A minibinder against an ester cyclase, change by change

The starting design was a 68-residue minibinder with two helices and a trailing loop, set against an ester cyclase from the Terrabacteria group. Every structure and outcome here was computed, and none was checked by experiment.

Target: MNLDYRVLAERWMRRVDEVGLLAAVDEIAAPSILVQTGMGPQDIMALRARFSEMAVAFPDSTVTLEDVMVDGPKVALVLDWQGTHLGPLRGFPPTGRAVKFDVVIMLQMNGFLVQRAGFYAEPFVAPVQLGIIPPFSETSHRGLA

Starting design: SIIKERKIKAKLSKEEYLKYTNEKIEKLENSDDDDDDNKEEIKELKQLIEFVKIMYDFFYMGDDDWDN

Modelled complex:
């Protein structure tokens, strides 16, 4: 059987819409999945905790698959993520502001299951949109006056 | 590679925010002015440093040598 990871990625995105992100992750994650983080590799519990925090802060969030790049068992998903800040976020009360940013997810596949995942986004696009972090700008920040 | 570019960009923007903010604090602390406005601004800048760290941790997960 030939595995077509583009078809699988598109199928997975439909599952996210149908059953939600957490349930969809459970369908495709290998039992020993490793999630790459700034604190090193973590297990599926760390991933679920982060997605749960996202769902609390942005209960209406949606993702759109913009592109899939496949190289053997390595898959990159280019996603457009959107949501409204309607719940608490790490102690910040909801702002009611809309948020939109790109995410790249790297996947290492083992058959139909994800063995390893990494998430890459520009970290301050959303915080600036929320008004929690001021825009980084040469004139704004260098204006020490 | 798009992954490498995003890793570099994320690190540079965090480092740039922290560097700029700390330099501004240092300037205010080294001022000969014992102004209450300077003390309040230093407090706000220190809070901003904490917000930067929290937001980076929340929105950025990939900080590993995936492609090595």
């Amino acid at each position: 059987m030939n595995l077509d990871y583009r078809v699988l990625a598109e199928r997975w995105m439909r599952r996210v819409d149908e059953v939600g992100l957490l349930a969809a992750v459970d369908e495709i994650a290998a039992p020993s999945i490793l999630v790459q983080t700034g604190m090193g590799p973590q297990d599926i519990m760390a991933l679920r905790a982060r997605f749960s925090e996202m769902a609390v802060a942005f209960p209406d969030s949606t993702v759109t698959l913009e592109d899939v790049m496949v190289d053997g068992p390595k898959v990159a998903l280019v996603l457009d993520w959107q949501g409204t800040h309607l719940g608490p976020l790490r102690g910040f009360p909801p702002t009611g502001r809309a948020v939109k940013f790109d995410v790249v997810i790297m996947l290492q596949m083992n058959g139909f299951l994800v063995q390893r995942a990494g998430f890459y986004a520009e970290p301050f696009v959303a915080p600036v949109q929320l008004g929690i972090i001021p825009p980084f700008s040469e004139t704004s920040h260098r204006g020490l006056a | 590679s798009i992954i490498k570019e995003r890793k570099i960009k994320a690190k540079l923007s965090k480092e740039e925010y922290l560097k700029y903010t700390n330099e501004k604090i240092e300037k205010l602390e080294n001022s000969d002015d014992d102004d209450d406005d300077n003390k309040e601004e230093i407090k706000e800048l220190k809070q901003l440093i904490e917000f930067v760290k929290i937001m980076y941790d929340f929105f950025y997960m990939g900080d590993d040598d995936w492609d090595n």

The binder's first helix ran from the target's strand residues Val104, Met106 and Tyr120, past Pro123 and Phe124, to Phe136. Its second helix laid Met55, Phe58 and Phe59 against a largely hydrophobic surface that included the target's Leu89, Phe92 and Pro127. The trailing loop made a backbone hydrogen bond with the target's Phe119. This was the first working design, the one each variant was built from and compared with until another replaced it.

1. We began with K7A+I54L. The binder's Lys7 lay against the target's Tyr120, and Ile54 against the target's Arg90. The variant ranked far worse, with no reliable placement on the target. Alanine may have left the tyrosine ring uncovered, or leucine's different branching may have fitted poorly.

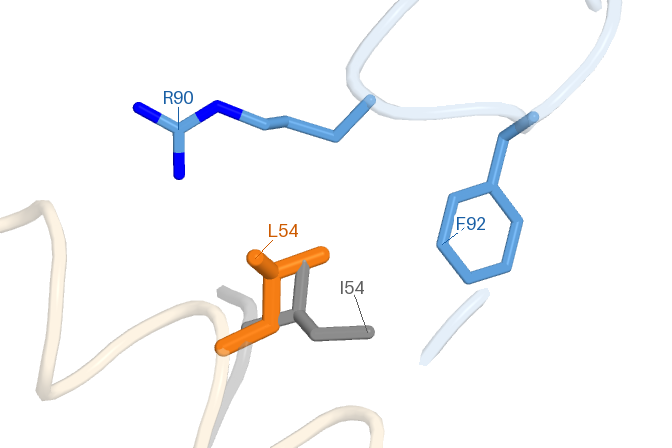
I54L near the target's Arg90 and Phe92, overlaid on the earlier pose, with the old side chain gray, the new one orange and target residues blue. The close-ups each come from a single predicted structure, whose polar contacts are dashed; the text goes by what most predictions agree on, which may be fewer bonds.

2. Next came G62V+D64T, in the trailing loop. Gly62 made the backbone hydrogen bond to the target's Phe119, while Asp64 had no consistent partner. This pair ranked far worse, and its pose was uncertain. Glycine allows backbone angles that valine resists, so the loop may have lost the shape that bond needed.

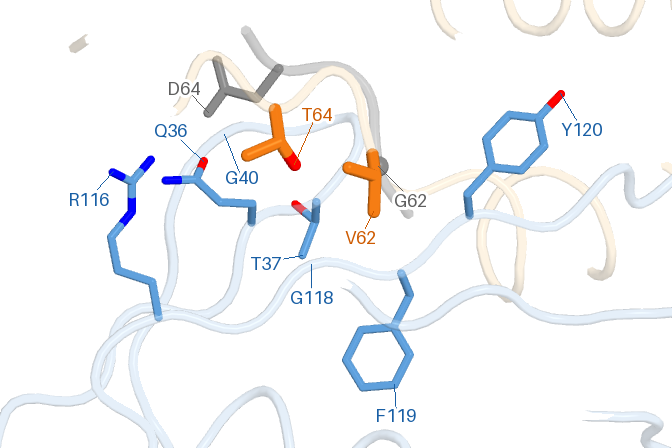
G62V+D64T beside the target's Gln36, Gly118, Phe119 and Tyr120.

3. A10H+S13H changed two small residues in the first helix, which touched the target's Pro123 and Phe124 respectively. The result ranked far worse, and the binder could not be positioned with confidence. Where the helix passed so close, there was probably too little room for one or both histidine rings.

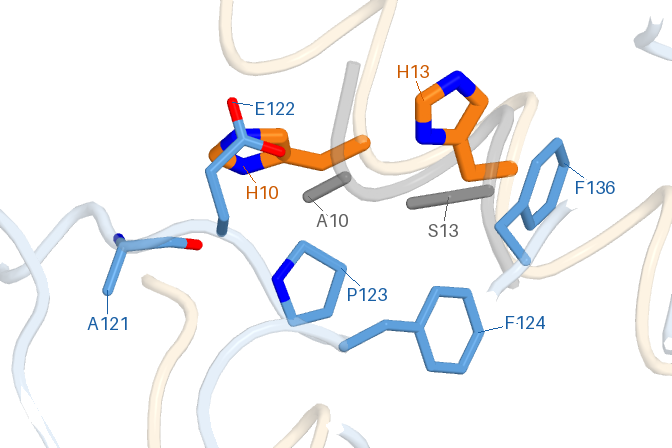
A10H+S13H with the target's Pro123 and Phe124.

4. In I3V+E16R, the old Ile3 touched the target's Val104, Met106 and Tyr120, and Glu16 rested on its Phe136. The variant ranked far better and became the working design. Val3 kept all but the Val104 contact, while Arg16 stayed on Phe136 and added a salt bridge to the target's Glu138. The binder's Arg6 also gained a hydrogen bond to the target's Tyr120 backbone. Reversing the charge near Glu138 plausibly helped, as might a closer fit around valine, but neither change was tested alone.

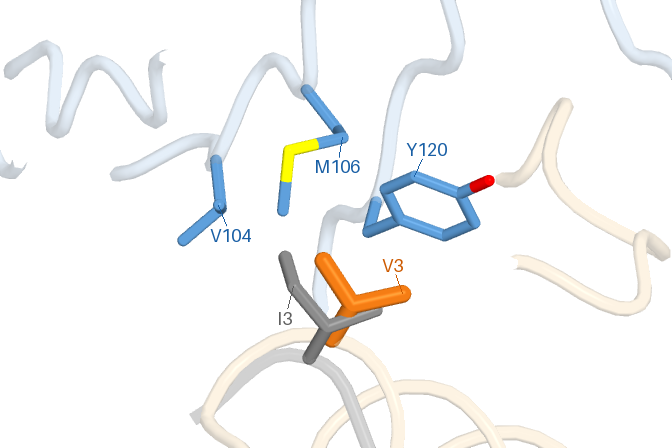
I3V against the target's Val104, Met106 and Tyr120.

5. For F51W+D64P, Phe51 had been in contact with the target's Phe92 and Ile132, and Asp64 by now reached its Gln36. This one ranked worse. Trp51 kept both partners and Pro64 met the target's Met106 and Gly118, but the binder's Ile2, Arg6 and Met55 each lost a contact. The larger ring or the stiffer loop may have nudged the binder out of place.

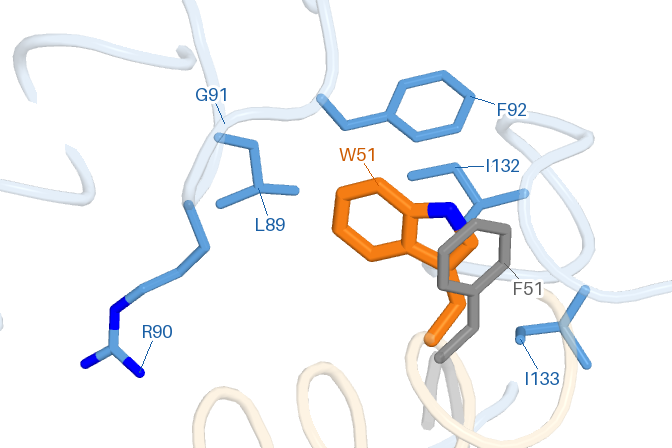
F51W beside the target's Phe92 and Ile132.

6. Then came T21F+D57E. Thr21 had no regular contact, whereas Asp57 formed a salt bridge with the target's Arg90 and a backbone hydrogen bond to its Arg50. The pair ranked worse. Phe21 reached the target's Pro134, which the binder's Leu48 no longer touched, and Glu57 kept the hydrogen bond but not the salt bridge. That loss may have mattered, along with the binder's Met55 leaving the target's Phe92 and Ile132.

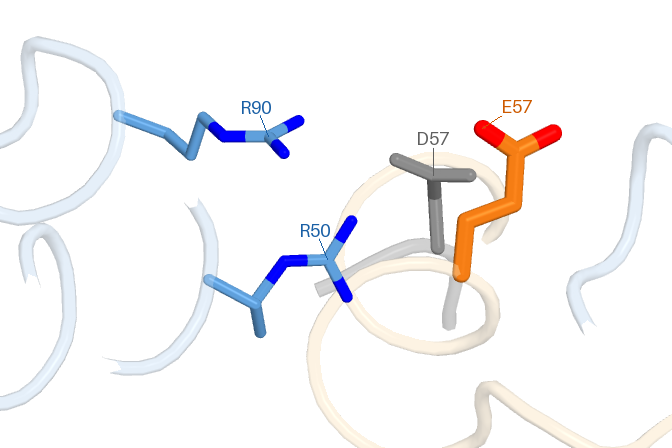
D57E with the target's Arg50 and Arg90.

7. R6M+F58L altered both helices. Arg6 formed a salt bridge with the target's Asp102, touched its Val104 and Tyr120, and hydrogen-bonded to the latter's backbone. The binder's Phe58 lay among the target's Glu53, Met54, Leu89 and Arg90, with a backbone hydrogen bond to Arg50. The variant ranked far worse and yielded no trustworthy pose. Methionine cannot supply arginine's charge, and leucine covers less surface than phenylalanine, so either could have been responsible.

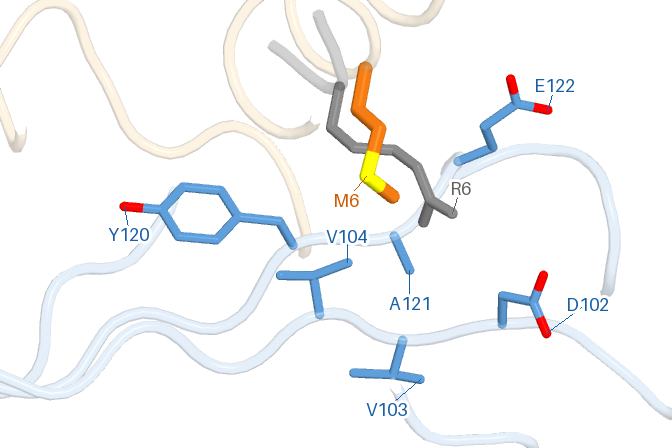
R6M near the target's Asp102, Val104 and Tyr120.

8. Y56W+F58L paired the same leucine with a change at Tyr56, which leaned on the target's Pro123 and Phe124. It too ranked far worse, leaving the binder's position unresolved. The shared F58L suggested that the ring there mattered, although tryptophan could also have crowded its neighbours.

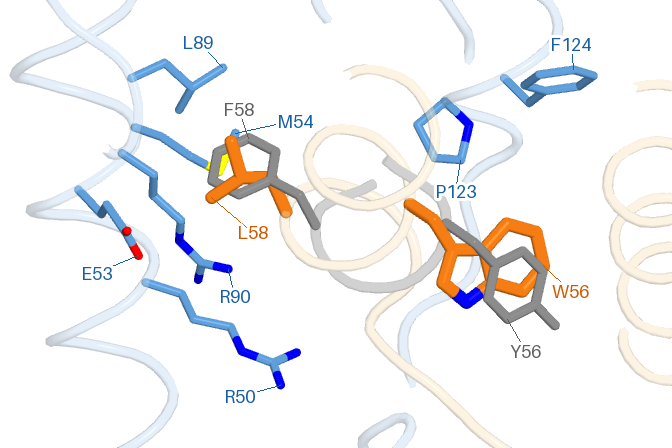
Y56W+F58L among the target's Met54, Leu89, Arg90, Pro123 and Phe124.

9. D57H+F59M replaced the acid that paired with the target's Arg90, and the ring nestled among the target's Phe58, Leu89, Phe101, Pro123, Ala126 and Pro127. The combination ranked far worse. His57 only grazed the target's Arg50 and made no salt bridge, while Met59 retained just Phe101 and Pro123. A flexible chain apparently filled this hydrophobic pocket less well than a ring, and the missing charge probably added to the cost.

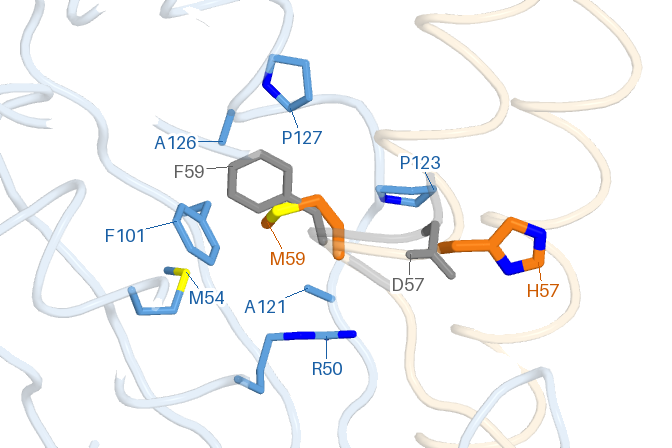
D57H+F59M with the target's Arg50, Phe101, Pro123, Ala126 and Pro127.

10. R6H+K19L returned to Arg6, the partner of the target's Asp102 and Tyr120, and also changed Lys19, which made no lasting contact. It ranked worse. His6 still touched Tyr120 but lost the salt bridge and hydrogen bond, and Leu19 found no partner. Histidine, shorter and mostly uncharged, was the likelier cause.

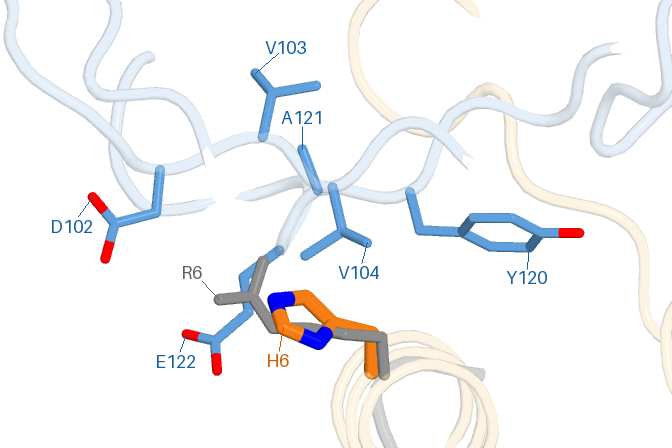
R6H near the target's Asp102 and Tyr120.

11. R6E+R16A removed two arginines, which had formed salt bridges with the target's Asp102 and Glu138 respectively. This variant ranked far worse. Glu6 held no stable contact, Ala16 kept only the target's Phe136, and the binder's Ile2 came away from the target's Met69 and Val104. Repulsion from Asp102 may have loosened this end of the helix. All three replacements of Arg6 were consistent with a need for a long, positive side chain.

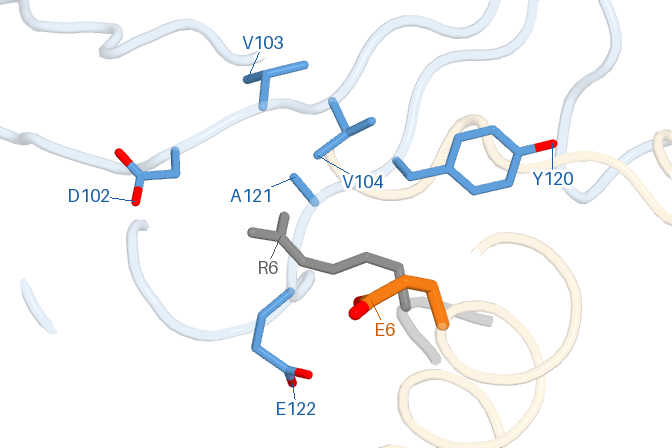
R6E near the target's Asp102, Val104 and Tyr120.

12. In M55F+W66D, Met55 had touched the target's Phe92, Phe124, Pro127, Ile132 and Ile133. Trp66 had spread across the target's Gln36, Met106, Leu107, Gln108, Arg116 and Ala117. The variant ranked far worse, and no dependable complex emerged. A rigid ring may not have fitted where methionine could bend, or aspartate may have been unwelcome on the strands.

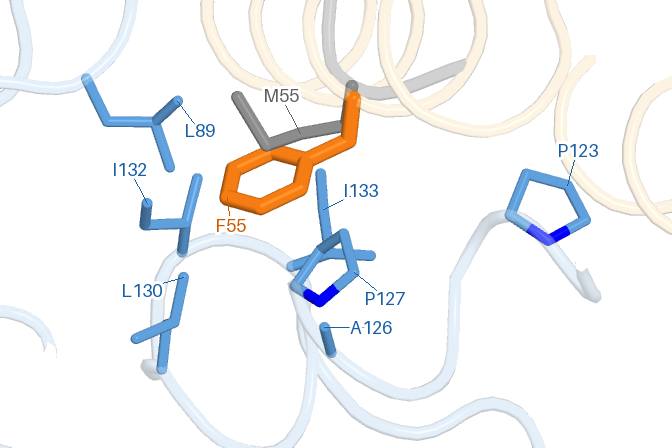
M55F, overlaid on the earlier pose, among the target's Leu89, Pro127, Ile132 and Ile133.

13. F51S+W66G exchanged two aromatics for small residues: Phe51, on the target's Phe92 and Ile132, and the same Trp66 on the strands. It ranked better and became the working design. Ser51 kept only Phe92 and Gly66 had no consistent partner, so the contacts did not explain the gain. Evidently neither ring was essential, which cast more suspicion on M55F in the previous variant without clearing the aspartate.

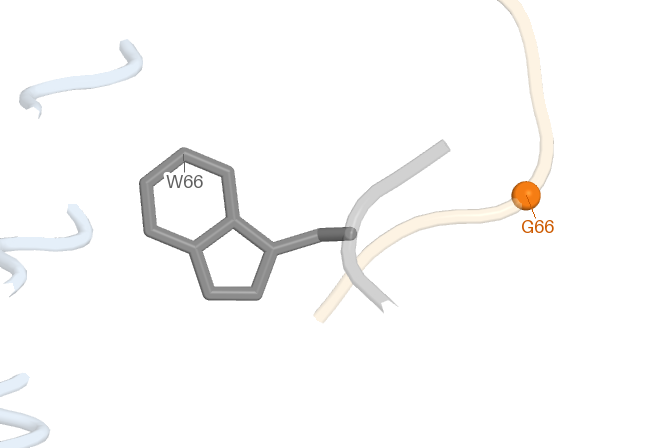
W66G, with the old binder overlaid on the new pose and no target residue near enough to draw.

14. T21F+D32G changed two residues that lacked regular contact with the target. The ranking was about the same, and the working design stayed. Phe21 again reached the target's Pro134 as the binder's Leu48 lost it, and Gly32 stayed clear of the interface. The binder's Lys9 also lost its salt bridge to the target's Glu122. The new ring seemed merely to trade one contact for another.

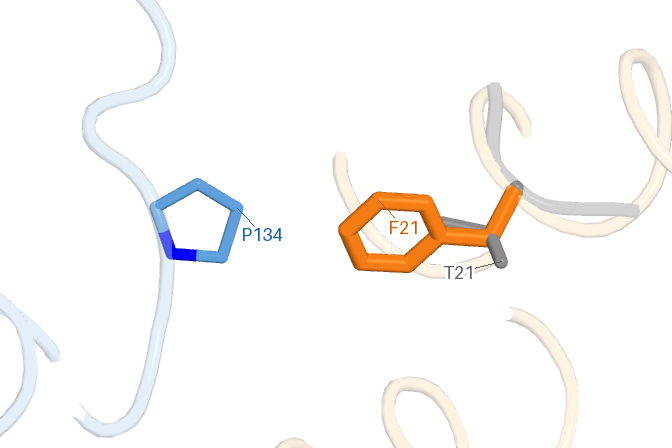
T21F beside the target's Pro134.

15. With K24R+Y60T, the old Lys24 only brushed the target's Ala145, while Tyr60 lay against its Tyr120 and Pro123. The pair ranked worse. Arg24 found no partner and Thr60 kept only Pro123, and the binder's Arg6 lost its hydrogen bond to the target's Tyr120. The tyrosine ring had perhaps steadied both the loop and the first helix there.

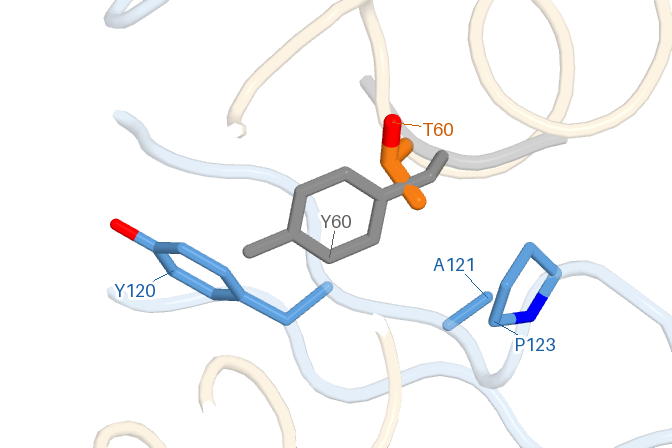
Y60T with the target's Tyr120 and Pro123.

16. L45N+D57E combined a change at Leu45, which had no consistent target contact, with one at Asp57, the partner of the target's Arg50 and Arg90. It ranked about level, and was not carried forward. Asn45 remained off the interface, while Glu57 kept the backbone hydrogen bond and formed salt bridges with both arginines. Either acid could apparently serve, so the drop in variant 6 may have depended on the accompanying change or the earlier background.

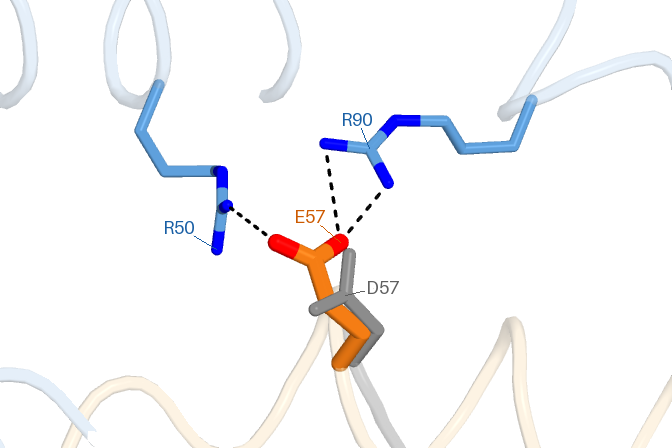
D57E alongside the target's Arg50 and Arg90.

The best design overall was variant 13, carrying I3V+E16R+F51S+W66G. It ranked far better than the start and had a confidently predicted interface, although the Arg16 salt bridge to the target's Glu138 was no longer seen.

Final design: SIVKERKIKAKLSKERYLKYTNEKIEKLENSDDDDDDNKEEIKELKQLIESVKIMYDFFYMGDDDGDN

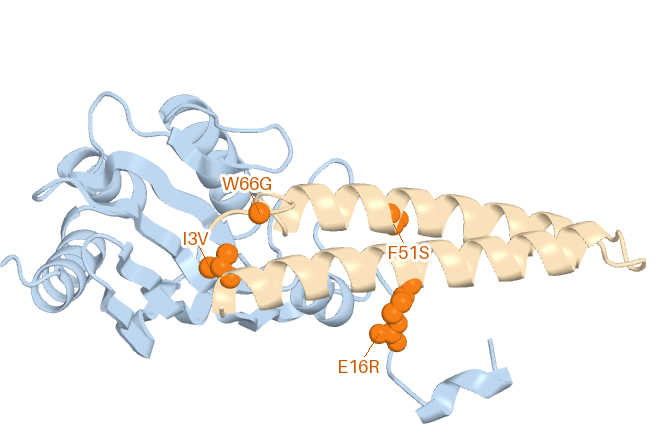
The final complex, with the target pale blue, the binder pale orange and the changed side chains as orange spheres.

So what did this target want? Since changes came in pairs, each preference is an inference. The predictions favored a hydrophobic centre on the binder: flexible Met55 against the target's Pro127, Ile132 and Ile133, an aromatic at 58 by its Met54 and Leu89, and another at 59 by its Phe101. Around that centre they favored arginine at 6 for the target's Asp102, an acid at 57 for its Arg90, and tyrosine at 60 against its Tyr120. Valine at 3 and arginine at 16 did well together, and the binder's Tyr17, never varied, still linked the target's Phe124, Ile133 and Phe136 at the end.

The predictions argued against bulk at binder positions 10 and 13, a branched residue in place of Gly62, an acid at 6, and shrinking the rings at 58, 59 or 60. Large aromatics at 51 and 66 were dispensable despite their contacts, and the predictions favored small residues at that pair of positions.